Designing a nanobody against a Nif11 domain-containing protein

A binder covering both greasy and polar groups must fit the former closely and replace the hydrogen bonds that the latter made with water. This site, on a Nif11 domain-containing protein from Synechococcales, posed that problem with aromatic and aliphatic side chains on helices beside a largely polar loop.

Target sequence: MASDQFYLFAALASFSTEIQEKLRRVQTPEAILEIAAQHGYEITLEQLSYYADRLNGEHWIWVNKGEAWRKRFFAKERQLDLQSA

Starting nanobody: QVQLQESGGGSVQAGGSLTLSCAASGYDDDLDIMGWFRQAPGKENEGVAAIIIGSGGTTYADSVKGRFTISRDNAKDTVYLRMNSLKPEDTAIYYCASDNLLRNIFGNFKYWGQGTQVTVSS

Backbone model:
């Protein structure tokens, strides 16, 4: 599943220092969606999670942290947070 | 091998307009994006605009939104950057670049032109 908006946001993130600084500070995948929306791009968690292992830029918080960390970032922490109300 | 050649640079007064062209020759099936970057004296290279080759979707750096327009011809071998309302801070060498968005070297475009100078005087 691919969308021009995801591809265009990923390209913008690769050359925008403003967006890279924001991306380095995220604590959740949803924060990335919010950054994209602030810049006019609608992306989904499904897209982000699906492509995450192919995104190489150091501005993606999971790069160089290993597969287990990346999967935890996208899955279990978010589900547990929603359940703990 | 893909070769990229920029043209259309020059000198213009602030408020003026220029259109840059980037002609691509050669072949690489994996390419799906073309873009423009610029480097001002003493500054790092920065992205300006990009276009998805197949669909024509575009993205712009915040500093040029509303002033610059990236486009392509129907054969998809030439990309244009129409620059309106130019400011002295737009002065830079402008480079055309091309790549595949899903390659594991995102952020470092694979093919680059040699650059064309744009100078905007006040």

All structures and outcomes here came from computation, and no affinity was measured. Numbering is sequential along each chain, rather than by an antibody scheme. Each round introduced mutations into the template, the best nanobody so far.

Round 1. Variant I33->M/L102->R was predicted to be affinity-enhancing and became the template. In CDR1, I33 had only grazed target A11, whereas the longer methionine packed against both A11 and Y7. In CDR3, arginine gave up leucine's packing on target Y7 and Y51 and merely brushed R54. Methionine offered the more obvious explanation, but neither mutation was tested alone.

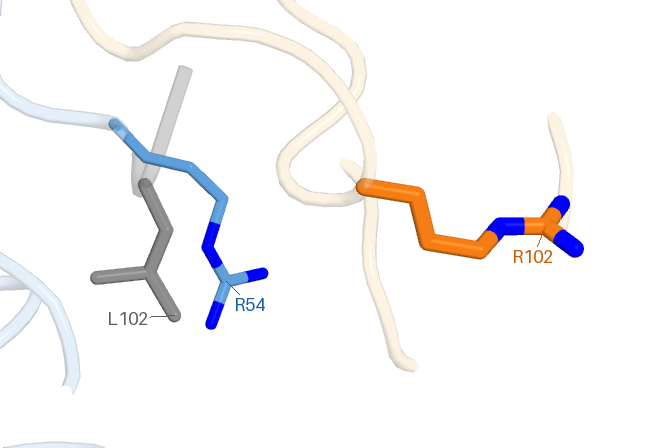
L102->R near target R54, with the old binder laid onto the new pose, the old side chain gray, the new one orange and target residues blue. The close-ups each come from a single predicted structure, whose polar contacts are dashed; some don't hold up in repeat predictions, and the text doesn't count them.

Round 2. Carrying G57->E/R102->H/G107->D, the binder was impaired in predicted binding, so the template stayed. In CDR3, H102 lost touch with the target, while D107 gained hydrogen bonds to target S14, N56, G57 and W60. In CDR2, E57 packed on target L8 but brought its negative charge near D4. Repulsion, or the cost of stripping water from carboxylates, may have outweighed the new bonds.

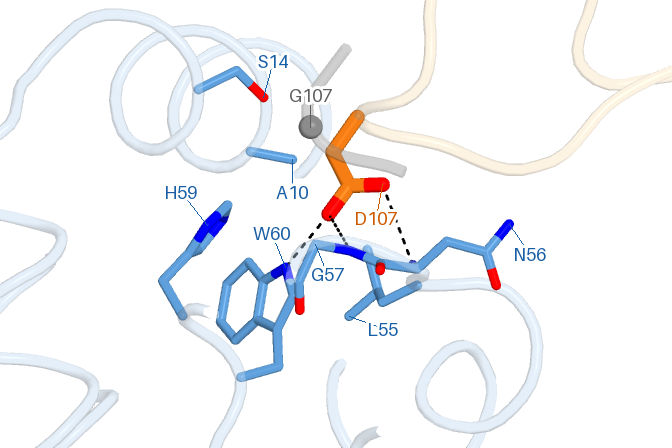
G107->D with target A10, S14, L55, N56, G57, H59 and W60.

Round 3. R103->Q/I105->T/N108->D, all in CDR3, seemed to leave predicted affinity intact and was not adopted. Q103 lost a faint contact with target R54, D108 grazed N56, and T105 surrendered isoleucine's packing on Y7 and L55. Binder F106 gained packing on target F6 and a backbone hydrogen bond to R54, perhaps compensating.

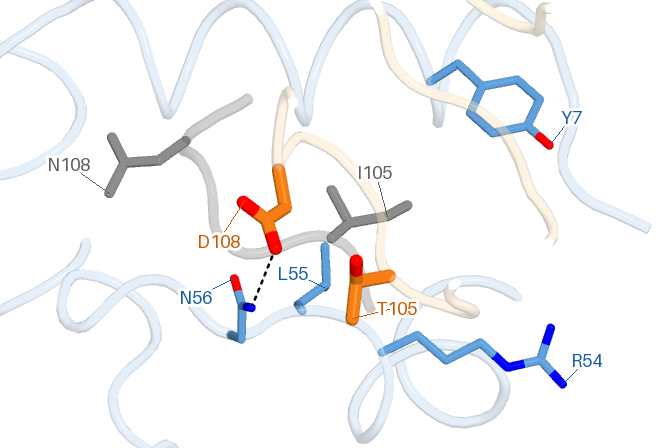
I105->T and N108->D with target Y7, R54, L55 and N56.

Round 4. The CDR3 variant F106->P/G107->R/F109->L was predicted to be affinity-lowering and was dropped. Previously F106 had packed on target N56, G107 had brushed S14, and F109 had had no steady partner. The variant could not be placed reliably, leaving its contacts unknown. Proline's rigidity and arginine's bulk might each have disturbed the loop.

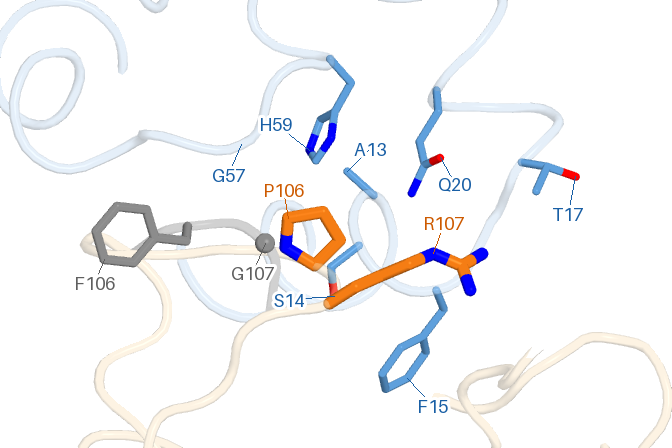
F106->P and G107->R, laid onto the earlier pose, near target S14, F15 and G57.

Round 5. With T58->M/T59->L/F106->T, modelled binding fell below the template's, which was retained. In CDR2, M58 stayed peripheral, while L59 packed on target A11, L12 and F15 but lacked the hydroxyl through which threonine had bonded to Y41. In CDR3, T106 still touched target N56. Losing the hydrogen bond or the aromatic ring could have been responsible.

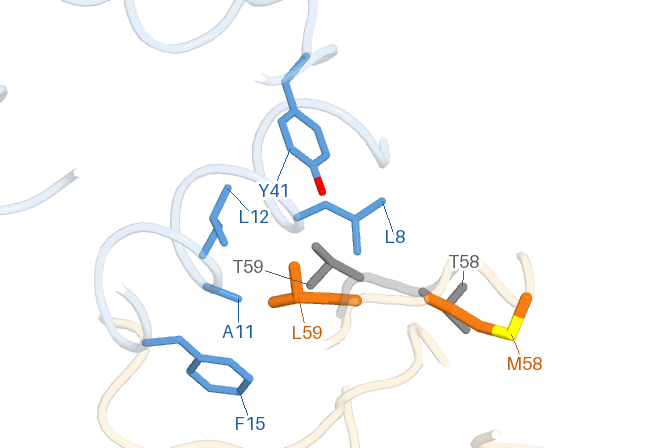
T59->L and T58->M with target L8, A11, L12, F15 and Y41.

Round 6. S55->N/R102->N seemed to diminish predicted affinity and was set aside. In CDR2, asparagine preserved serine's hydrogen bond to target D4. In CDR3, N102 lost the light touch on target R54, and I105 came away from L55. As in round 2, replacing R102 accompanied a decline, though its slight contact hardly explained why.

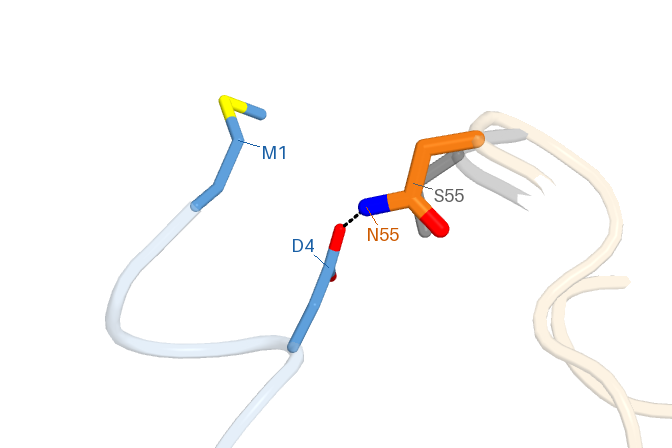
S55->N near target M1 and D4, with the old binder laid onto the new pose.

Round 7. Variant A50->F/N104->Q was computed to be affinity-lowering, leaving the template in place. In CDR2, phenylalanine packed on target F15, as alanine already had. In CDR3, Q104 lost asparagine's glancing contacts with target R54 and N56. The larger side chains found no new partners, and the ring may have crowded a space suited to a methyl group.

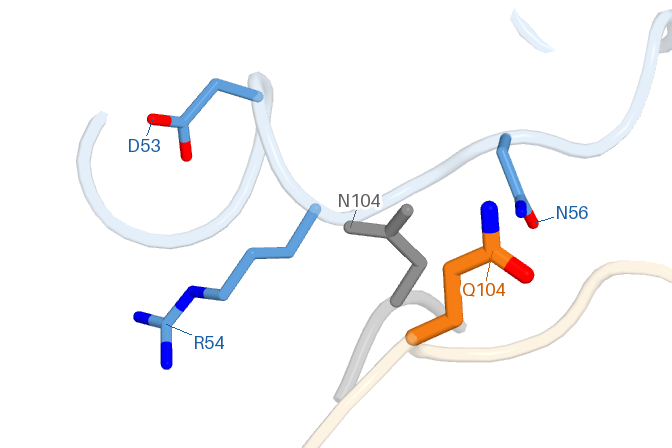
N104->Q with target D53, R54 and N56.

Round 8. Carrying I52->L/I105->P/N108->E, the binder was essentially unchanged in predicted binding, and the template stood. In CDR2, leucine matched isoleucine's packing on target D4, Y7 and L8. In CDR3, P105 traded target Y7 and L55 for N56, and position 108 still lacked a steady partner. Again, the packing of I105 appeared dispensable.

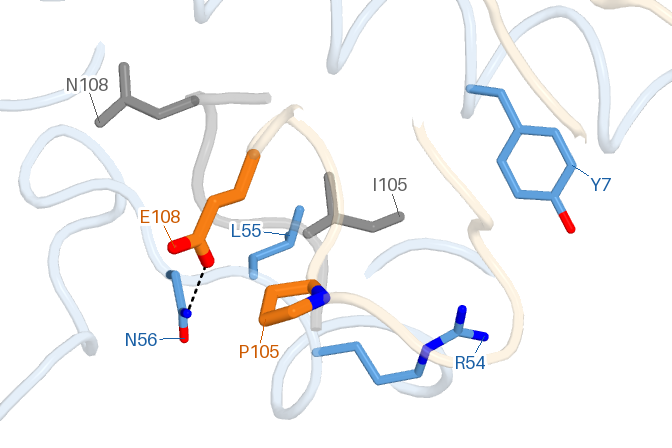
I105->P and N108->E with target Y7, R54, L55 and N56.

Round 9. L31->Y/L101->V/N108->E seemed to enhance predicted affinity and became the template. Position 31 in CDR1 made no steady contact before or after. In CDR3, the smaller V101 kept leucine's packing on target Y7, and E108 reached target N56 with a new hydrogen bond. That bond plausibly helped, but the same glutamate had not formed it in round 8, so context mattered.

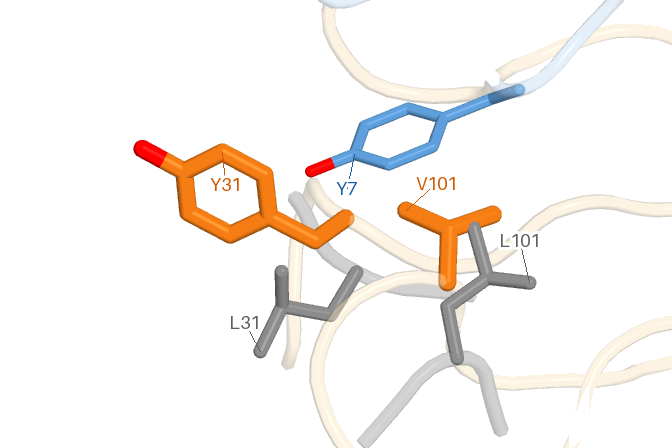
L101->V and L31->Y with target Y7.

Round 10. Variant M34->I/I52->L/V101->I was predicted to be affinity-lowering and was discarded. Position 34 in CDR1 stayed off the interface, and I101 still packed on target Y7. However, binder L52 and M33 both lost Y7, and the R102 backbone lost a hydrogen bond to target R54. These conservative swaps may have loosened the fit around the tyrosine.

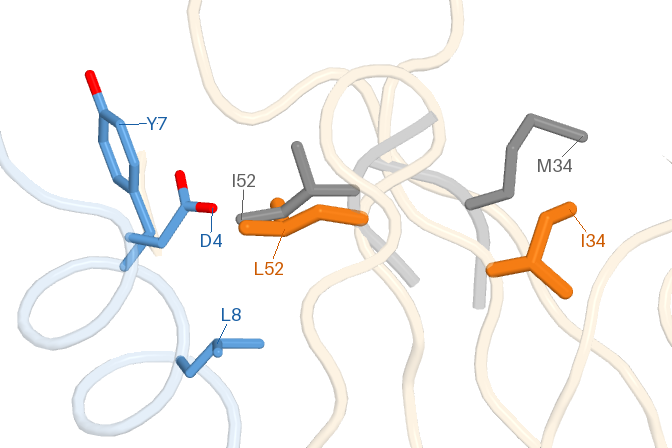
I52->L and M34->I with target D4, Y7 and L8.

Round 11. With S55->N/R103->K/I105->L, predicted binding was greatly impaired, and the template remained. N55 again bonded to target D4, but K103 no longer brushed R54, and L105 kept R54 while losing N56. Binder I52 also left target Y7, and the backbone bond from R102 to target R54 disappeared. The fit apparently suffered on both helix and loop, with no single mutation identifiable as the cause.

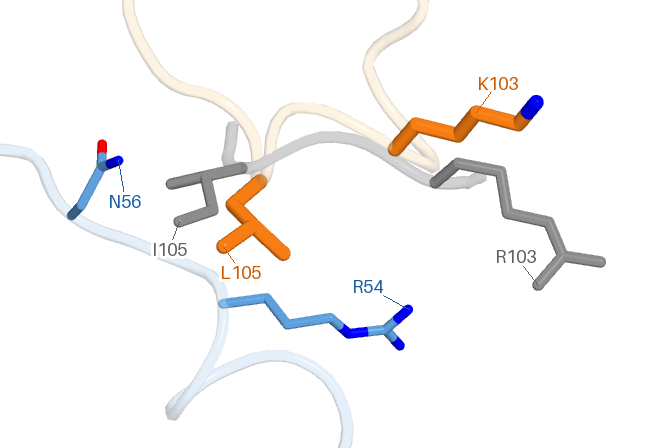
I105->L and R103->K with target R54 and N56.

Round 12. I105->G, on its own, seemed to enhance predicted affinity and was carried forward. Glycine only skimmed target R54 and N56, where isoleucine had packed. Binder R102 lost its bond to target R54, and F106 left A10, but binder D32 and D99 now packed on target Y7, with D99 also hydrogen-bonding to it. Removing the side chain probably let CDR3 settle differently around that ring.

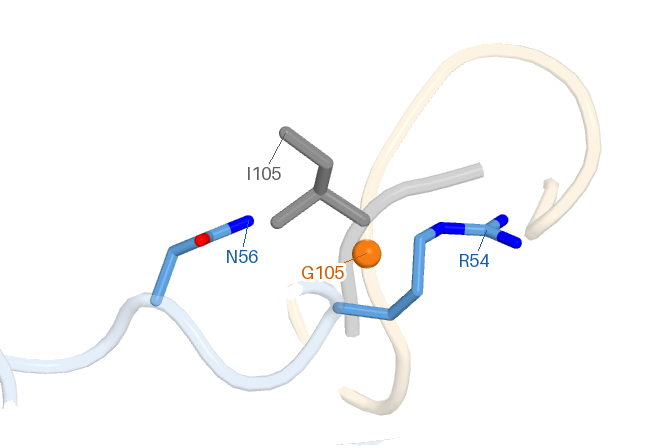
I105->G with target R54 and N56.

Round 13. Variant T59->K/D99->G was predicted to be strongly affinity-lowering and was dropped. T59 had packed on target L8 and F15 and bonded to Y41, while D99 in CDR3 had held Y7. No trustworthy pose emerged, so any explanation was tentative: both hydrogen-bonding side chains were gone, and lysine brought charge to a greasy patch.

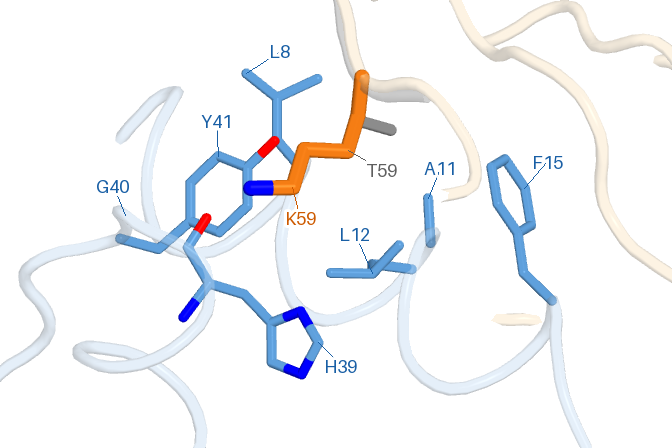
T59->K, laid onto the earlier pose, near target L8, F15 and Y41.

Round 14. Carrying D32->Y/V101->I/G105->P, the binder was impaired in modelled binding, so the template stayed. In CDR1, Y32 lost aspartate's packing on target Y7. I101 kept Y7 but lost the backbone bond to target R54, and P105 packed on N56. Binder Y31 gained target D4 and Y7, but D99 let go of Y7, apparently undoing the arrangement from round 12.

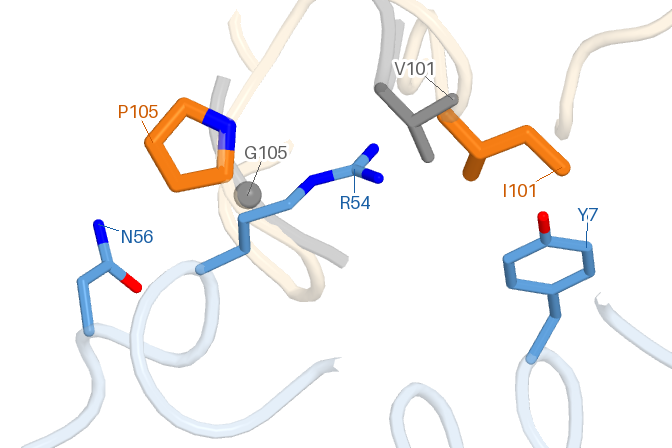
V101->I and G105->P with target Y7, R54 and N56.

Round 15. D29->L/M34->I/V101->W seemed to enhance predicted affinity and became the template. Neither CDR1 position touched the target steadily, before or after. Tryptophan kept valine's contacts and added packing on target R54, its broad ring spanning Y7 and the arginine. The backbones of binder R102 and N104 gained hydrogen bonds to target R54 and N56, respectively, and E108 shifted its bond to the N56 backbone. Tryptophan was the likeliest contributor, although it was not tested alone.

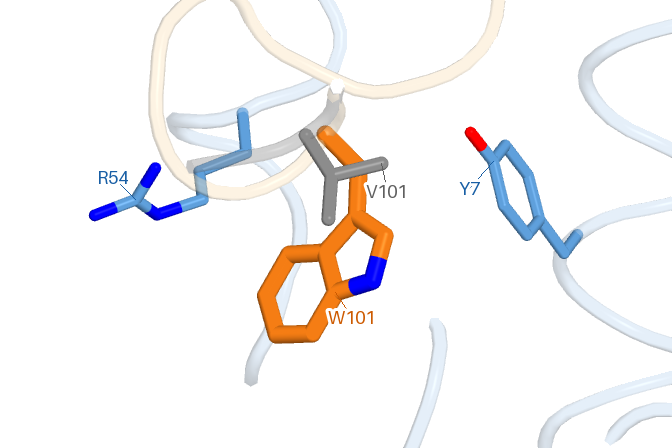
V101->W with target Y7 and R54.

Round 16. Variant I52->L/W101->I was predicted to be strongly affinity-lowering and was not kept. L52 retained target D4, Y7 and L8, but I101 lost the packing on R54, and binder D32 and D99 both left Y7. Since I52->L had been tolerated in round 8's combination, losing the tryptophan was the more probable cause.

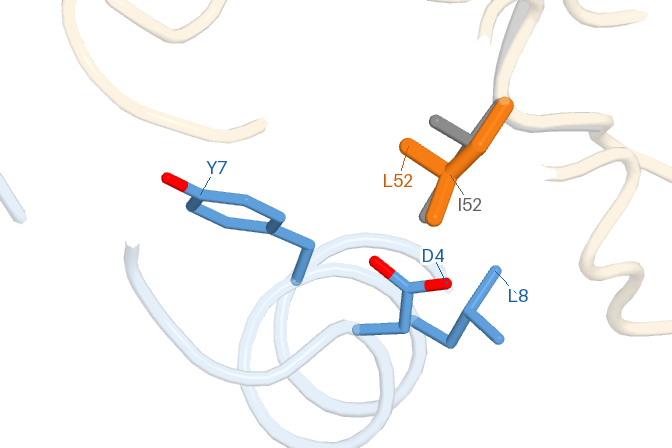
I52->L with target D4, Y7 and L8.

The round 15 template was the best overall, with a confidently modelled interface and predicted binding far better than the start's. It carried D29->L/L31->Y/I33->M/M34->I/L101->W/L102->R/I105->G/N108->E.

Final nanobody: QVQLQESGGGSVQAGGSLTLSCAASGYDLDYDMIGWFRQAPGKENEGVAAIIIGSGGTTYADSVKGRFTISRDNAKDTVYLRMNSLKPEDTAIYYCASDNWRRNGFGEFKYWGQGTQVTVSS

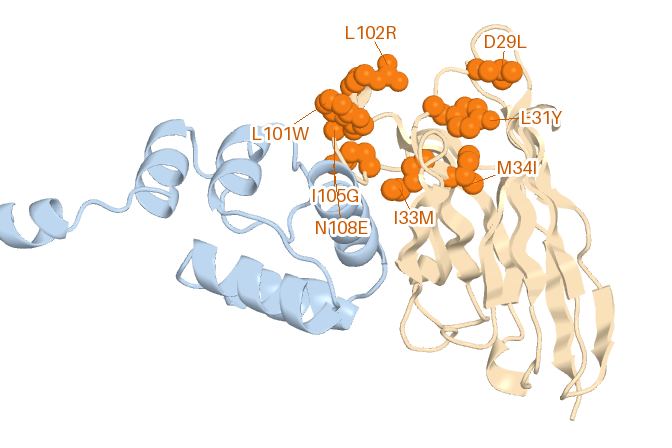
The final complex, with the target pale blue, the binder pale orange and side chains that differ from the start as orange spheres.

The predictions favored a binder that enclosed target Y7, using methionine at 33, isoleucine at 52, aspartates at 32 and 99, and tryptophan at 101, which also reached target R54. Small hydroxyl side chains at binder 55 and 59 served target D4 and Y41, while binder F37, A50 and T59 covered target F15. In CDR3, the favored pattern was glycine at 105 beside phenylalanine at 106, which packed on target F6, Y7, Y51, R54 and L55. The backbones of binder R102, N104 and F106, together with E108, hydrogen-bonded to the target loop at R54 and N56.

Mostly on the evidence of combined mutations, the predictions argued against added negative charge near target D4, bulk at binder 50 or 107, asparagine at 55, isoleucine at 101, and replacing T59, D99, R102 or F106.